# Designing a minibinder against a LuxR family regulator

The target was a regulatory LuxR family protein from Enterobacteriaceae.

Target sequence: MDVLINGSLNNCHKLFPELTIWQLEIMVLYSAGLTQKEIASIKKISKQAVSKALNDSKDRYHLENLESIRYVFIARRLSHIPF

Starting minibinder: SKKKKRKLKKLKKDLKKVIKKAEKVDKKLIKAIAEGAPKEELEEIREEGKGLKEELMKLLKIMIKVLNGDNDREAEQTMLQALDIIEEIAARLQ

Computed backbone of the complex, before any changes:
């Protein structure tokens, strides 16, 4: 899983240059369906740090809620399909 | 609003159409691979996949605009289903 996510992160960062790699990693995990608690456990950080990363990303794209981050990630997945 | 609900209903219908098209393309691709189809046939299937990718991108833009910060679990799940199938098609063509 992490290998596939890492390959995606390089291409995804090109699509989201305003986000740090850290923010992008958190966004990828959240979009894969992990809860903030699960992300915090995997990354060994506080849930508050996860929430901050997600909310900073949300605010960067002027989104109203965190679920909209998933739509941004879906757009990135689509753009990376090699057709 | 009533307009928002109508647009969302049409979006879900269009997403389900993309799913059905993607399922047909995936079945065609599985058969083509199993039968050792020539490169020209695989390239035609690749072009069909590209069309599905473009259709889904258009629907995603509509969904984001219509939802305007709200969410709709059914629409999200249907979009993800379409995306999964299209990604599988691309993976088989690798």
């Amino acid at each position: 899983m992490d290998v596939l996510i890492n390959g995606s992160l390089n291409n995804c960062h090109k699509l989201f240059p305003e986000l740090t790699i850290w923010q992008l990693e958190i966004m990828v995990l959240y979009s894969a369906g992990l809860t903030q608690k699960e992300i915090a456990s995997i990354k060994k950080i506080s849930k508050q740090a996860v929430s901050k990363a997600l909310n900073d990303s949300k605010d960067r794209y002027h989104l109203e809620n965190l679920e909209s981050i998933r739509y941004v990630f879906i757009a990135r997945r689509l753009s990376h399909i090699p057709f | 609003s009533k307009k928002k609900k109508r647009k969302l209903k049409k979006l879900k219908k269009d997403l389900k159409k993309v799913i059905k098209k993607a399922e047909k393309v995936d079945k065609k691709l599985i058969k083509a691979i199993a039968e050792g189809a020539p490169k020209e046939e695989l390239e035609e299937i690749r072009e069909e996949g590209k069309g599905l990718k473009e259709e889904l991108m258009k629907l995603l833009k509509i969904m984001i605009k219509v939802l305007n910060g709200d969410n709709d679990r059914e629409a999200e799940q249907t979009m993800l289903q379409a995306l999964d199938i299209i990604e599988e098609i691309a993976a088989r063509l690798q």

All structures and outcomes here were computed, not measured in an experiment.

## Helix 3 beside the target's Ile74 and Arg77

In round 1, M79Q was predicted to fall far short of the incumbent, the best design so far, which at this point was the starting sequence. The binder's Met79, on helix 3, had rested against the target's Ile74, and the variant could not be placed on the target with confidence. Glutamine is about as long as methionine, but its polar amide was probably a poor partner for that greasy side chain.

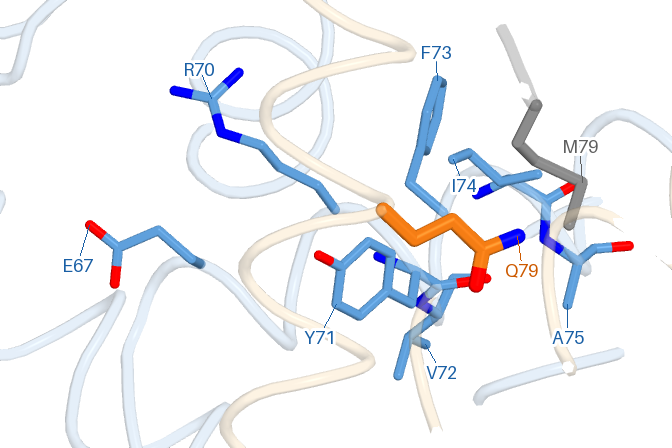
M79Q, overlaid on the earlier pose near the target's Tyr71, Ile74 and Ala75, with the old side chain gray, the new one orange and target residues blue. Each close-up shows one of several predicted models, with close polar atoms joined by dashes; the text follows the consensus of the predictions, so the two can differ.

With D84E in round 2, binding was likely to be much poorer. The binder's Asp84, also on helix 3, had formed a salt bridge with the target's Arg77. Glutamate keeps the charge and adds just one methylene, yet no reliable complex emerged. The contacts did not explain so large a loss.

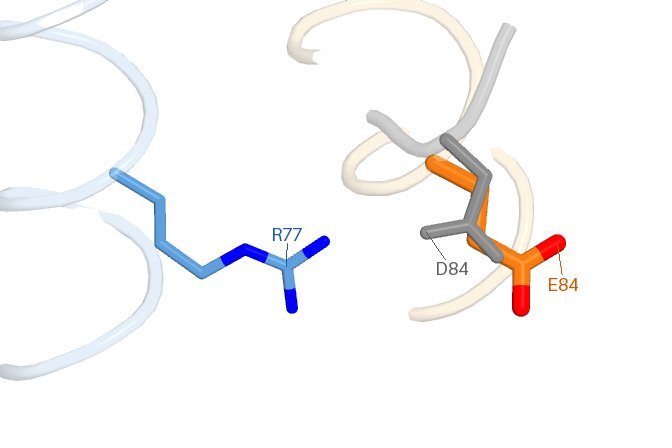
D84E, overlaid on the earlier pose beside the target's Arg77.

Once D84W was in the sequence in round 3, predicted affinity was about unchanged. Tryptophan gave up the salt bridge and found no lasting partner. Elsewhere, the binder's Arg46 traded a backbone hydrogen bond with the target's Pro82 for contact with Phe83, which the binder's Leu93 also reached. The salt bridge looked dispensable, but the starting design remained the incumbent.

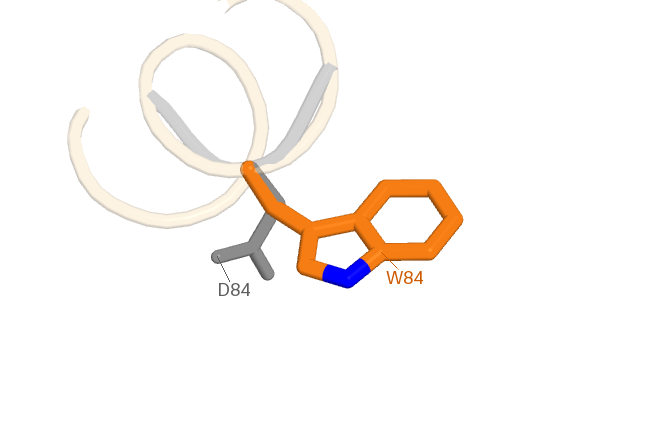
D84W, with the old binder overlaid on the new pose and no target residue near enough to draw.

The computed change in binding for round 4, D84A/E87N, was an increase. Both helix 3 acids had paired with the target's Arg77. Now the binder's Ala84 had no stable contact, while its Asn87 still touched the target's Ile81, as the glutamate had. Charged groups are costly to strip of water, so neutral residues may have suited this spot better, though neither mutation could be credited alone. The pair was carried forward in the new incumbent.

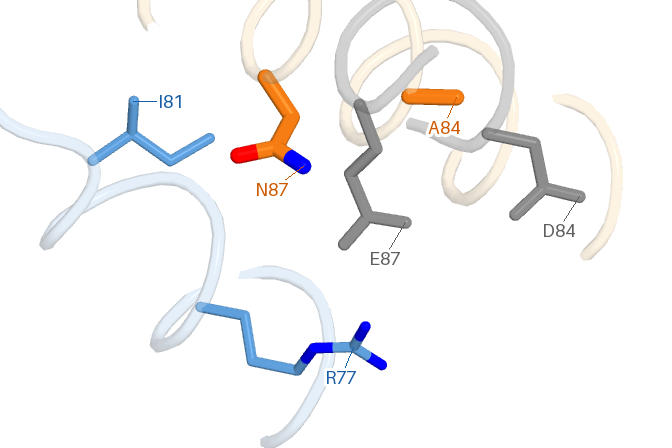
D84A/E87N beside the target's Arg77 and Ile81.

## Helix 2, from the target's Phe83 to Tyr71

Round 5's K53Y made the binder far worse at engaging the target, according to the prediction. The binder's Lys53 had lain against the target's Leu78, Ser79 and Phe83 and hydrogen-bonded to the backbone of Ser79 and Ile81. Lysine offers a flexible hydrocarbon stem with a hydrogen-bond donor at its tip. A rigid ring probably could not do both jobs, and the variant's placement was uncertain.

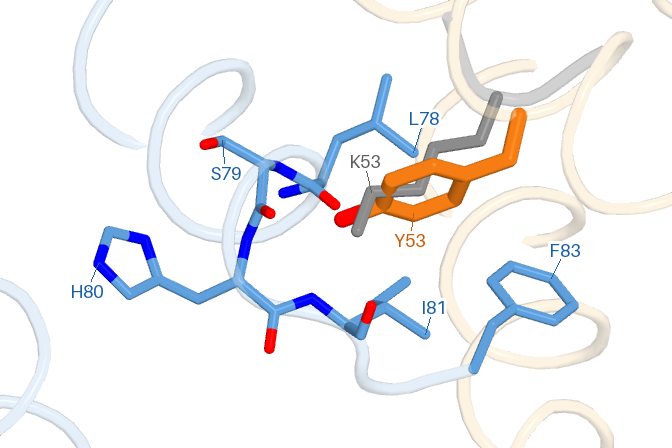
K53Y, overlaid on the earlier pose among the target's Leu78, Ser79, His80, Ile81 and Phe83.

In round 6, K50L was predicted to underperform the incumbent. The binder's Lys50, a turn earlier on helix 2, had leaned on the target's Phe83. Leucine might seem a natural neighbor for an aromatic ring, but it gave no dependable pose. Lysine's reach or charge may have mattered more than added hydrophobicity.

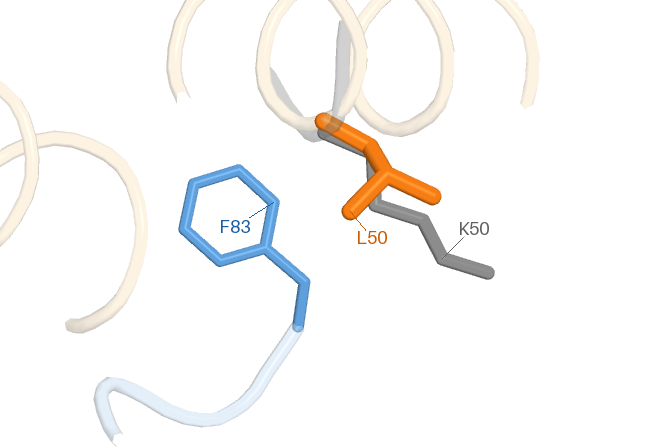
K50L beside the target's Phe83.

If I64A was made, as in round 7, binding was expected to be much weaker. The binder's Ile64, toward the far end of helix 2, had covered the target's Tyr71 and Val72, and with alanine the complex became doubtful. A lone methyl group was presumably too small to cover that surface.

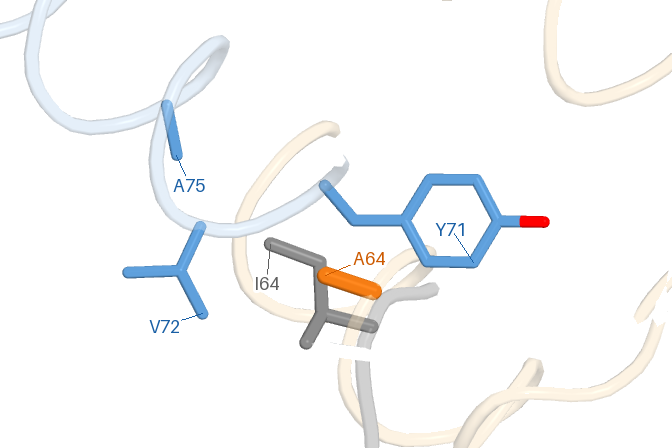
I64A, overlaid on the earlier pose near the target's Tyr71, Val72 and Ala75.

With K50W in place for round 8, modelled affinity was far lower. Tryptophan could in principle stack on the target's Phe83, where the binder's lysine had sat, but no convincing arrangement appeared. As with leucine, a more hydrophobic side chain did not make up for losing the flexible, charged one.

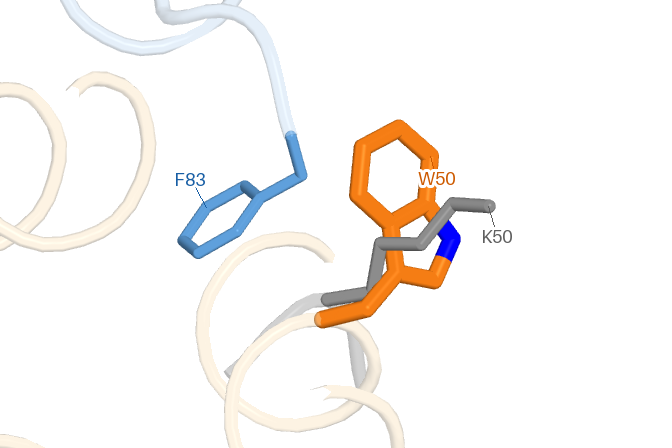
K50W, overlaid on the earlier pose beside the target's Phe83.

## The loop and the start of helix 3

For D72R in round 9, the predicted change in binding was a large decrease. The binder's Asp72, in the loop between helices 2 and 3, had hydrogen-bonded through its backbone to the target's Tyr71. Arginine has the same backbone, so the lack of a trustworthy pose pointed to an indirect cause. It may have disturbed the loop or brought positive charge too near the target's Arg70.

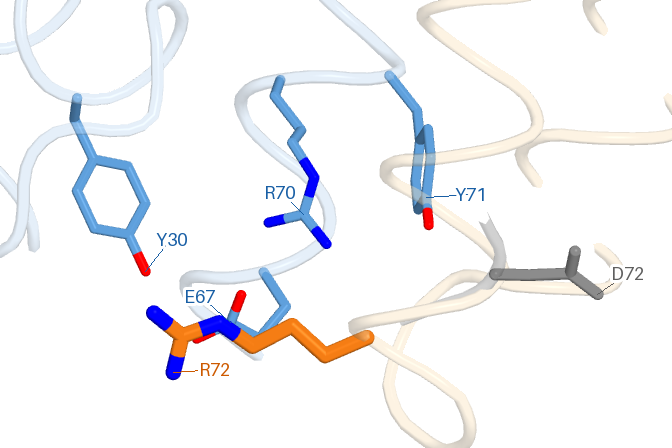
D72R, overlaid on the earlier pose near the target's Tyr30, Glu67, Arg70 and Tyr71.

Round 10's E76M was predicted to make the design bind far better. The binder's Glu76, early in helix 3, had formed a salt bridge with the target's Arg70 and touched Tyr71. Methionine stayed in contact with both and also reached the target's Ala32 and Gly33. On helix 2, the binder's Leu56 and Leu60 regained contacts with the target's Leu78 and Ile74 that had lapsed in round 4, while a few others fell away.

A flexible nonpolar side chain apparently suited this site better than an acid, even an acid with a partner. E76M joined D84A/E87N in the incumbent.

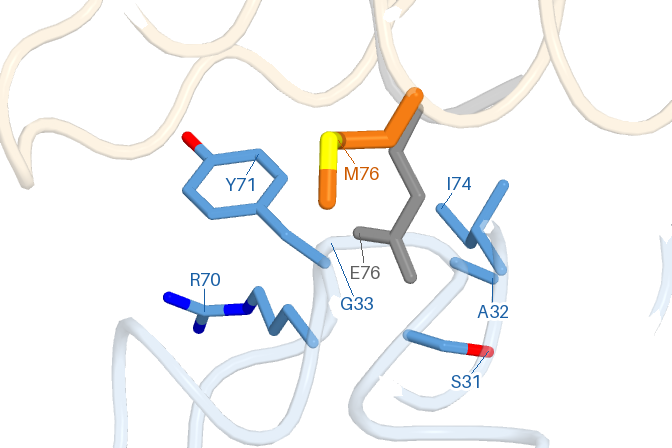
E76M, with the old binder overlaid on the new pose, among the target's Ser31, Ala32, Gly33, Arg70, Tyr71 and Ile74.

## Helix 1 and the patch around the target's Phe83

Set against that incumbent, E23Q in round 11 was computed to do far worse. The binder's Glu23, on helix 1, had no persistent contact with the target, yet neutralizing it left the binding mode unresolved. The interface contacts offered no explanation.

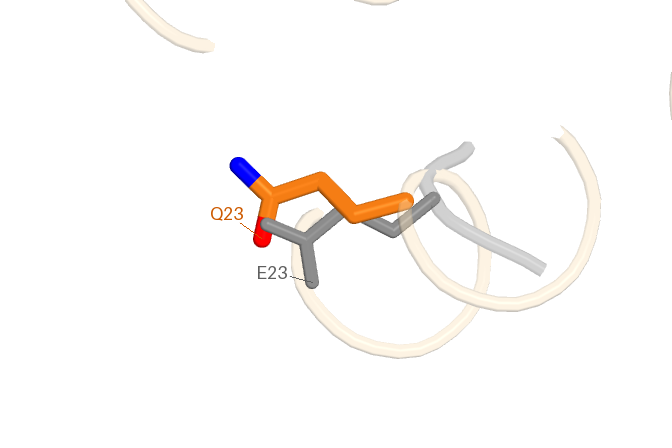
E23Q, with no target residue close enough to show.

With K50Y in round 12, binding was likely to be much poorer. The binder's Lys50 again gave up its place against the target's Phe83, and again no credible complex formed. Leucine, tryptophan and tyrosine all lack lysine's charge and slender shape, so either property could have been what this position needed.

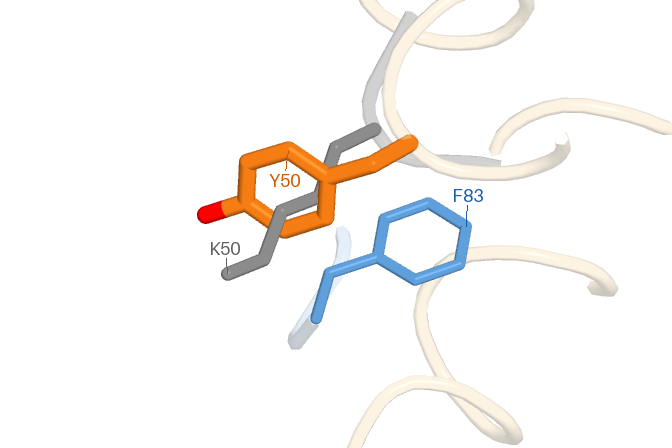
K50Y, overlaid on the earlier pose beside the target's Phe83.

Once I89R was introduced in round 13, expected affinity dropped steeply. The binder's Ile89, late in helix 3, had nestled against the target's Phe83, and the arginine variant could not be positioned reliably. Although a lysine served that ring from helix 2, this side of it seemed to call for a compact nonpolar residue.

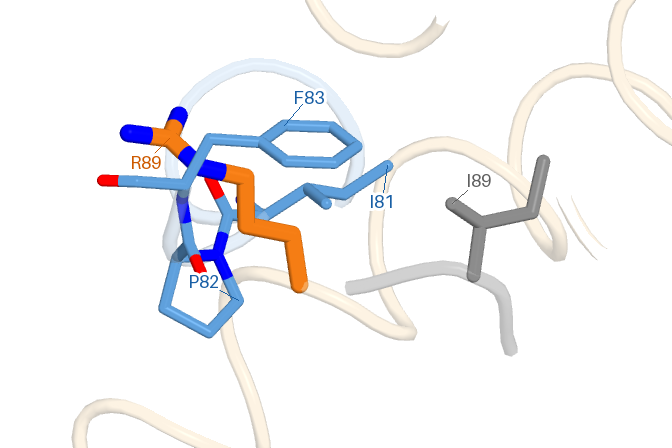
I89R, overlaid on the earlier pose near the target's Ile81, Pro82 and Phe83.

## Around the target's Gly33, Tyr71 and Ala32

Round 14 brought N71E and a predicted decrease in binding. In the loop, the binder's Asn71 had touched the target's Gly33 and Arg70 and hydrogen-bonded to the Gly33 backbone. Glutamate gained a salt bridge with Arg70, but lost Gly33 and sat near the like charge of the target's Glu67. The binder's Met76 also slipped off the target's Ala32 and Tyr71. The new ion pair apparently did not repay those costs.

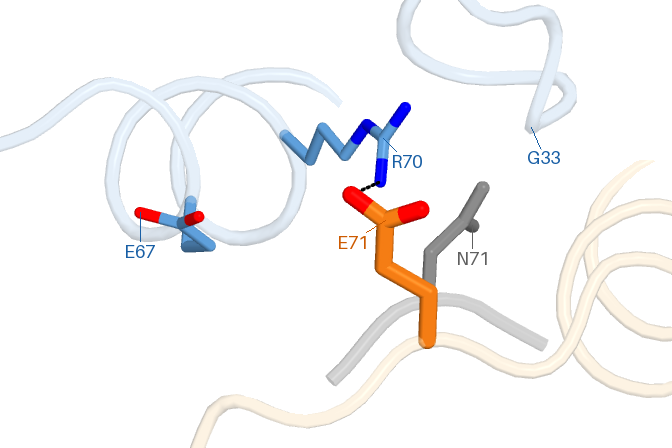
N71E among the target's Gly33, Glu67 and Arg70.

In round 15, I64S made the design bind far worse in the prediction. The binder's Ile64 had been lying against the target's Tyr71, and serine, like alanine, left the pose in doubt. The small nonpolar and small polar replacements fared alike, suggesting that isoleucine's hydrophobic bulk was what counted.

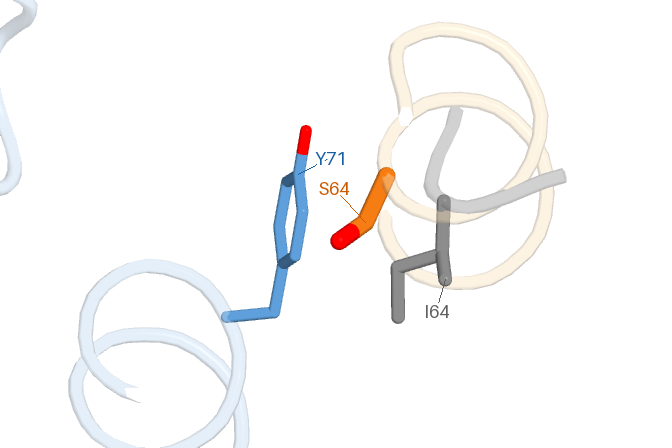
I64S, overlaid on the earlier pose beside the target's Tyr71.

L80F, in round 16, was predicted to trail the incumbent. The binder's Leu80, on helix 3, had sat against the target's Ala32 and Ile74. Phenylalanine kept both and added Ser31 and Phe73, but the binder's Gln77 lost its contact and backbone hydrogen bond with the target's Ala32. The larger ring may have displaced that neighbor, so touching more of the target did not mean a better fit.

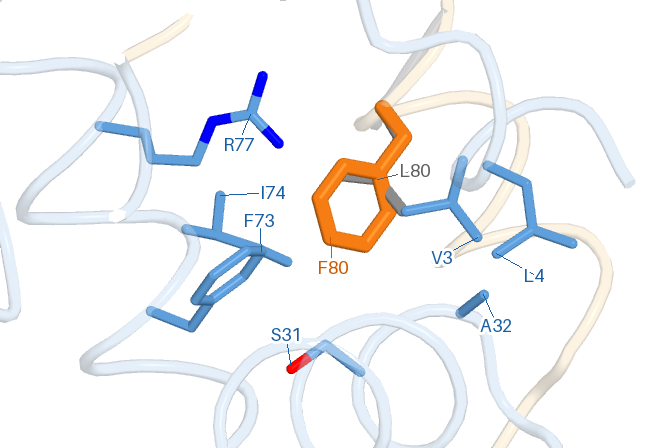
L80F among the target's Val3, Leu4, Ser31, Ala32, Phe73, Ile74 and Arg77.

## Along helix 3 and back to helix 1

If Q77L/I86V was made, as in round 17, binding was expected to be far weaker. On helix 3, the binder's Gln77 had hydrogen-bonded to the backbone of the target's Ala32, and its Ile86 had met the target's Ile81 and Phe83. A leucine side chain cannot make that bond, and valine has less reach than isoleucine. The variant had no well-defined position on the target, and either mutation or both could have been responsible.

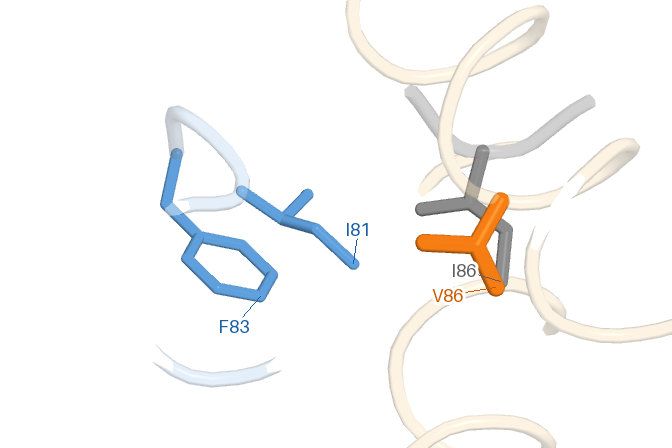
I86V beside the target's Ile81 and Phe83.

With L93F in the sequence in round 18, computed affinity stayed about level. The binder's Leu93, near the end of helix 3, had touched the target's Phe83, whereas phenylalanine held no consistent contact. Meanwhile the binder's Arg46 gained a hydrogen bond to the backbone of that same target residue, and its Gln94 reached the target's Pro82. These shifts may have balanced out, and the incumbent stayed.

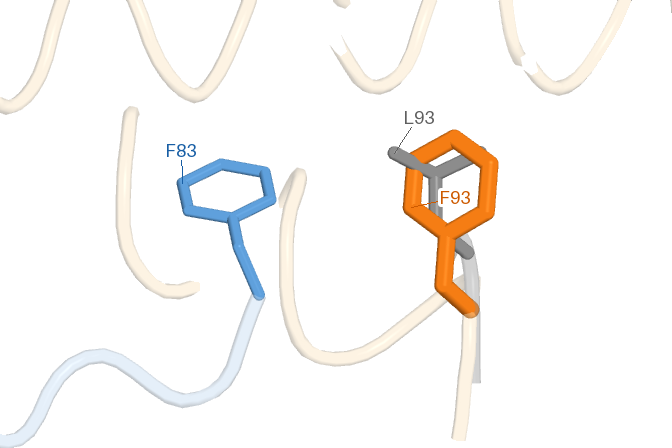
L93F beside the target's Phe83.

For I19K in round 19, the predicted change in binding was an increase. Neither isoleucine nor lysine at this helix 1 position kept in touch with the target. Elsewhere, the binder's Arg46 gained a hydrogen bond to the backbone of the target's Pro82, and its Met79 returned to the target's Ile74. The binder's Met76 moved from the target's Ala32 and Tyr71 to Ser31, and its Lys53 lost the bond to the target's Ser79 backbone. Any benefit was presumably indirect, and the contacts did not reveal its cause. I19K was kept.

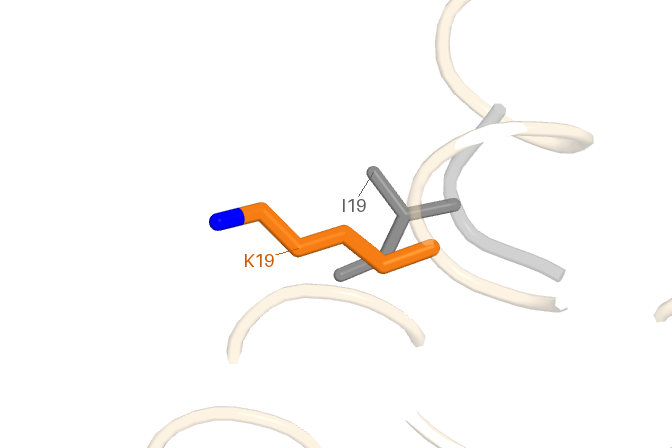
I19K, with no target residue within drawing distance.

## The whole interface

The best design overall carried I19K/E76M/D84A/E87N. It was predicted to bind far better than the starting design, with a confidently modelled interface.

Final sequence: SKKKKRKLKKLKKDLKKVKKKAEKVDKKLIKAIAEGAPKEELEEIREEGKGLKEELMKLLKIMIKVLNGDNDREAMQTMLQALAIINEIAARLQ

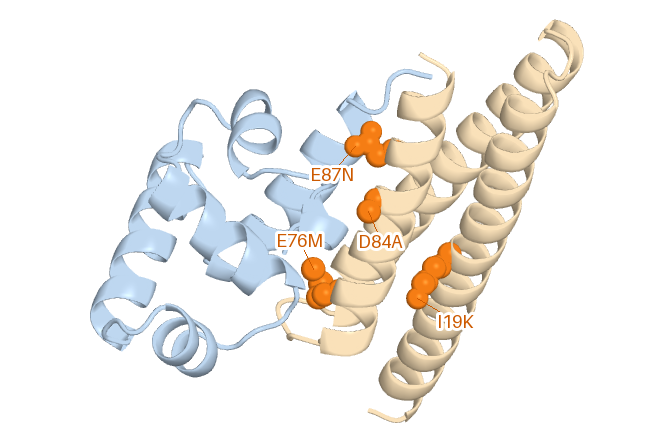
The final complex, with the target pale blue, the binder pale orange and the side chains that differ from the start as orange spheres.

The predictions favored a nonpolar face on helices 2 and 3, covering the target from Tyr71 through Ile74 and Leu78 to Ile81 and Phe83. The binder's Leu56, Met57, Leu60, Ile64, Met79, Leu80, Leu83, Ile86, Ile89 and Ala90 supplied it. Among those tested, position 64 needed hydrophobic bulk, 79 and 89 did better nonpolar, and 80 preferred leucine to a ring. Methionine at binder position 76, beside the target's Ser31 and Arg70, gave the largest predicted gain.

Around that face, the predictions favored lysines at binder positions 50 and 53, near the target's Phe83, and hydrogen bonds to the target's backbone. In the final model, the binder's Arg46 and Lys53 bonded to the target's tail, while its Asn71, Arg73 and Gln77 bonded to the target's Gly33 or Ala32. The binder's Arg73 also paired with the target's Glu38, and its neutral Ala84 and Asn87 hydrogen-bonded to the target's Asn6.

The predictions argued against aromatic rings at binder positions 50, 53 and 80, small residues at 64, and arginine at 72 or 89. They also disfavored neutralizing the binder's Glu23, although it made no direct contact. Above all, they gave little reason to chase the target's Arg70 and Arg77 with acids, since the design was predicted to do better with neutral side chains at binder positions 71, 76, 84 and 87.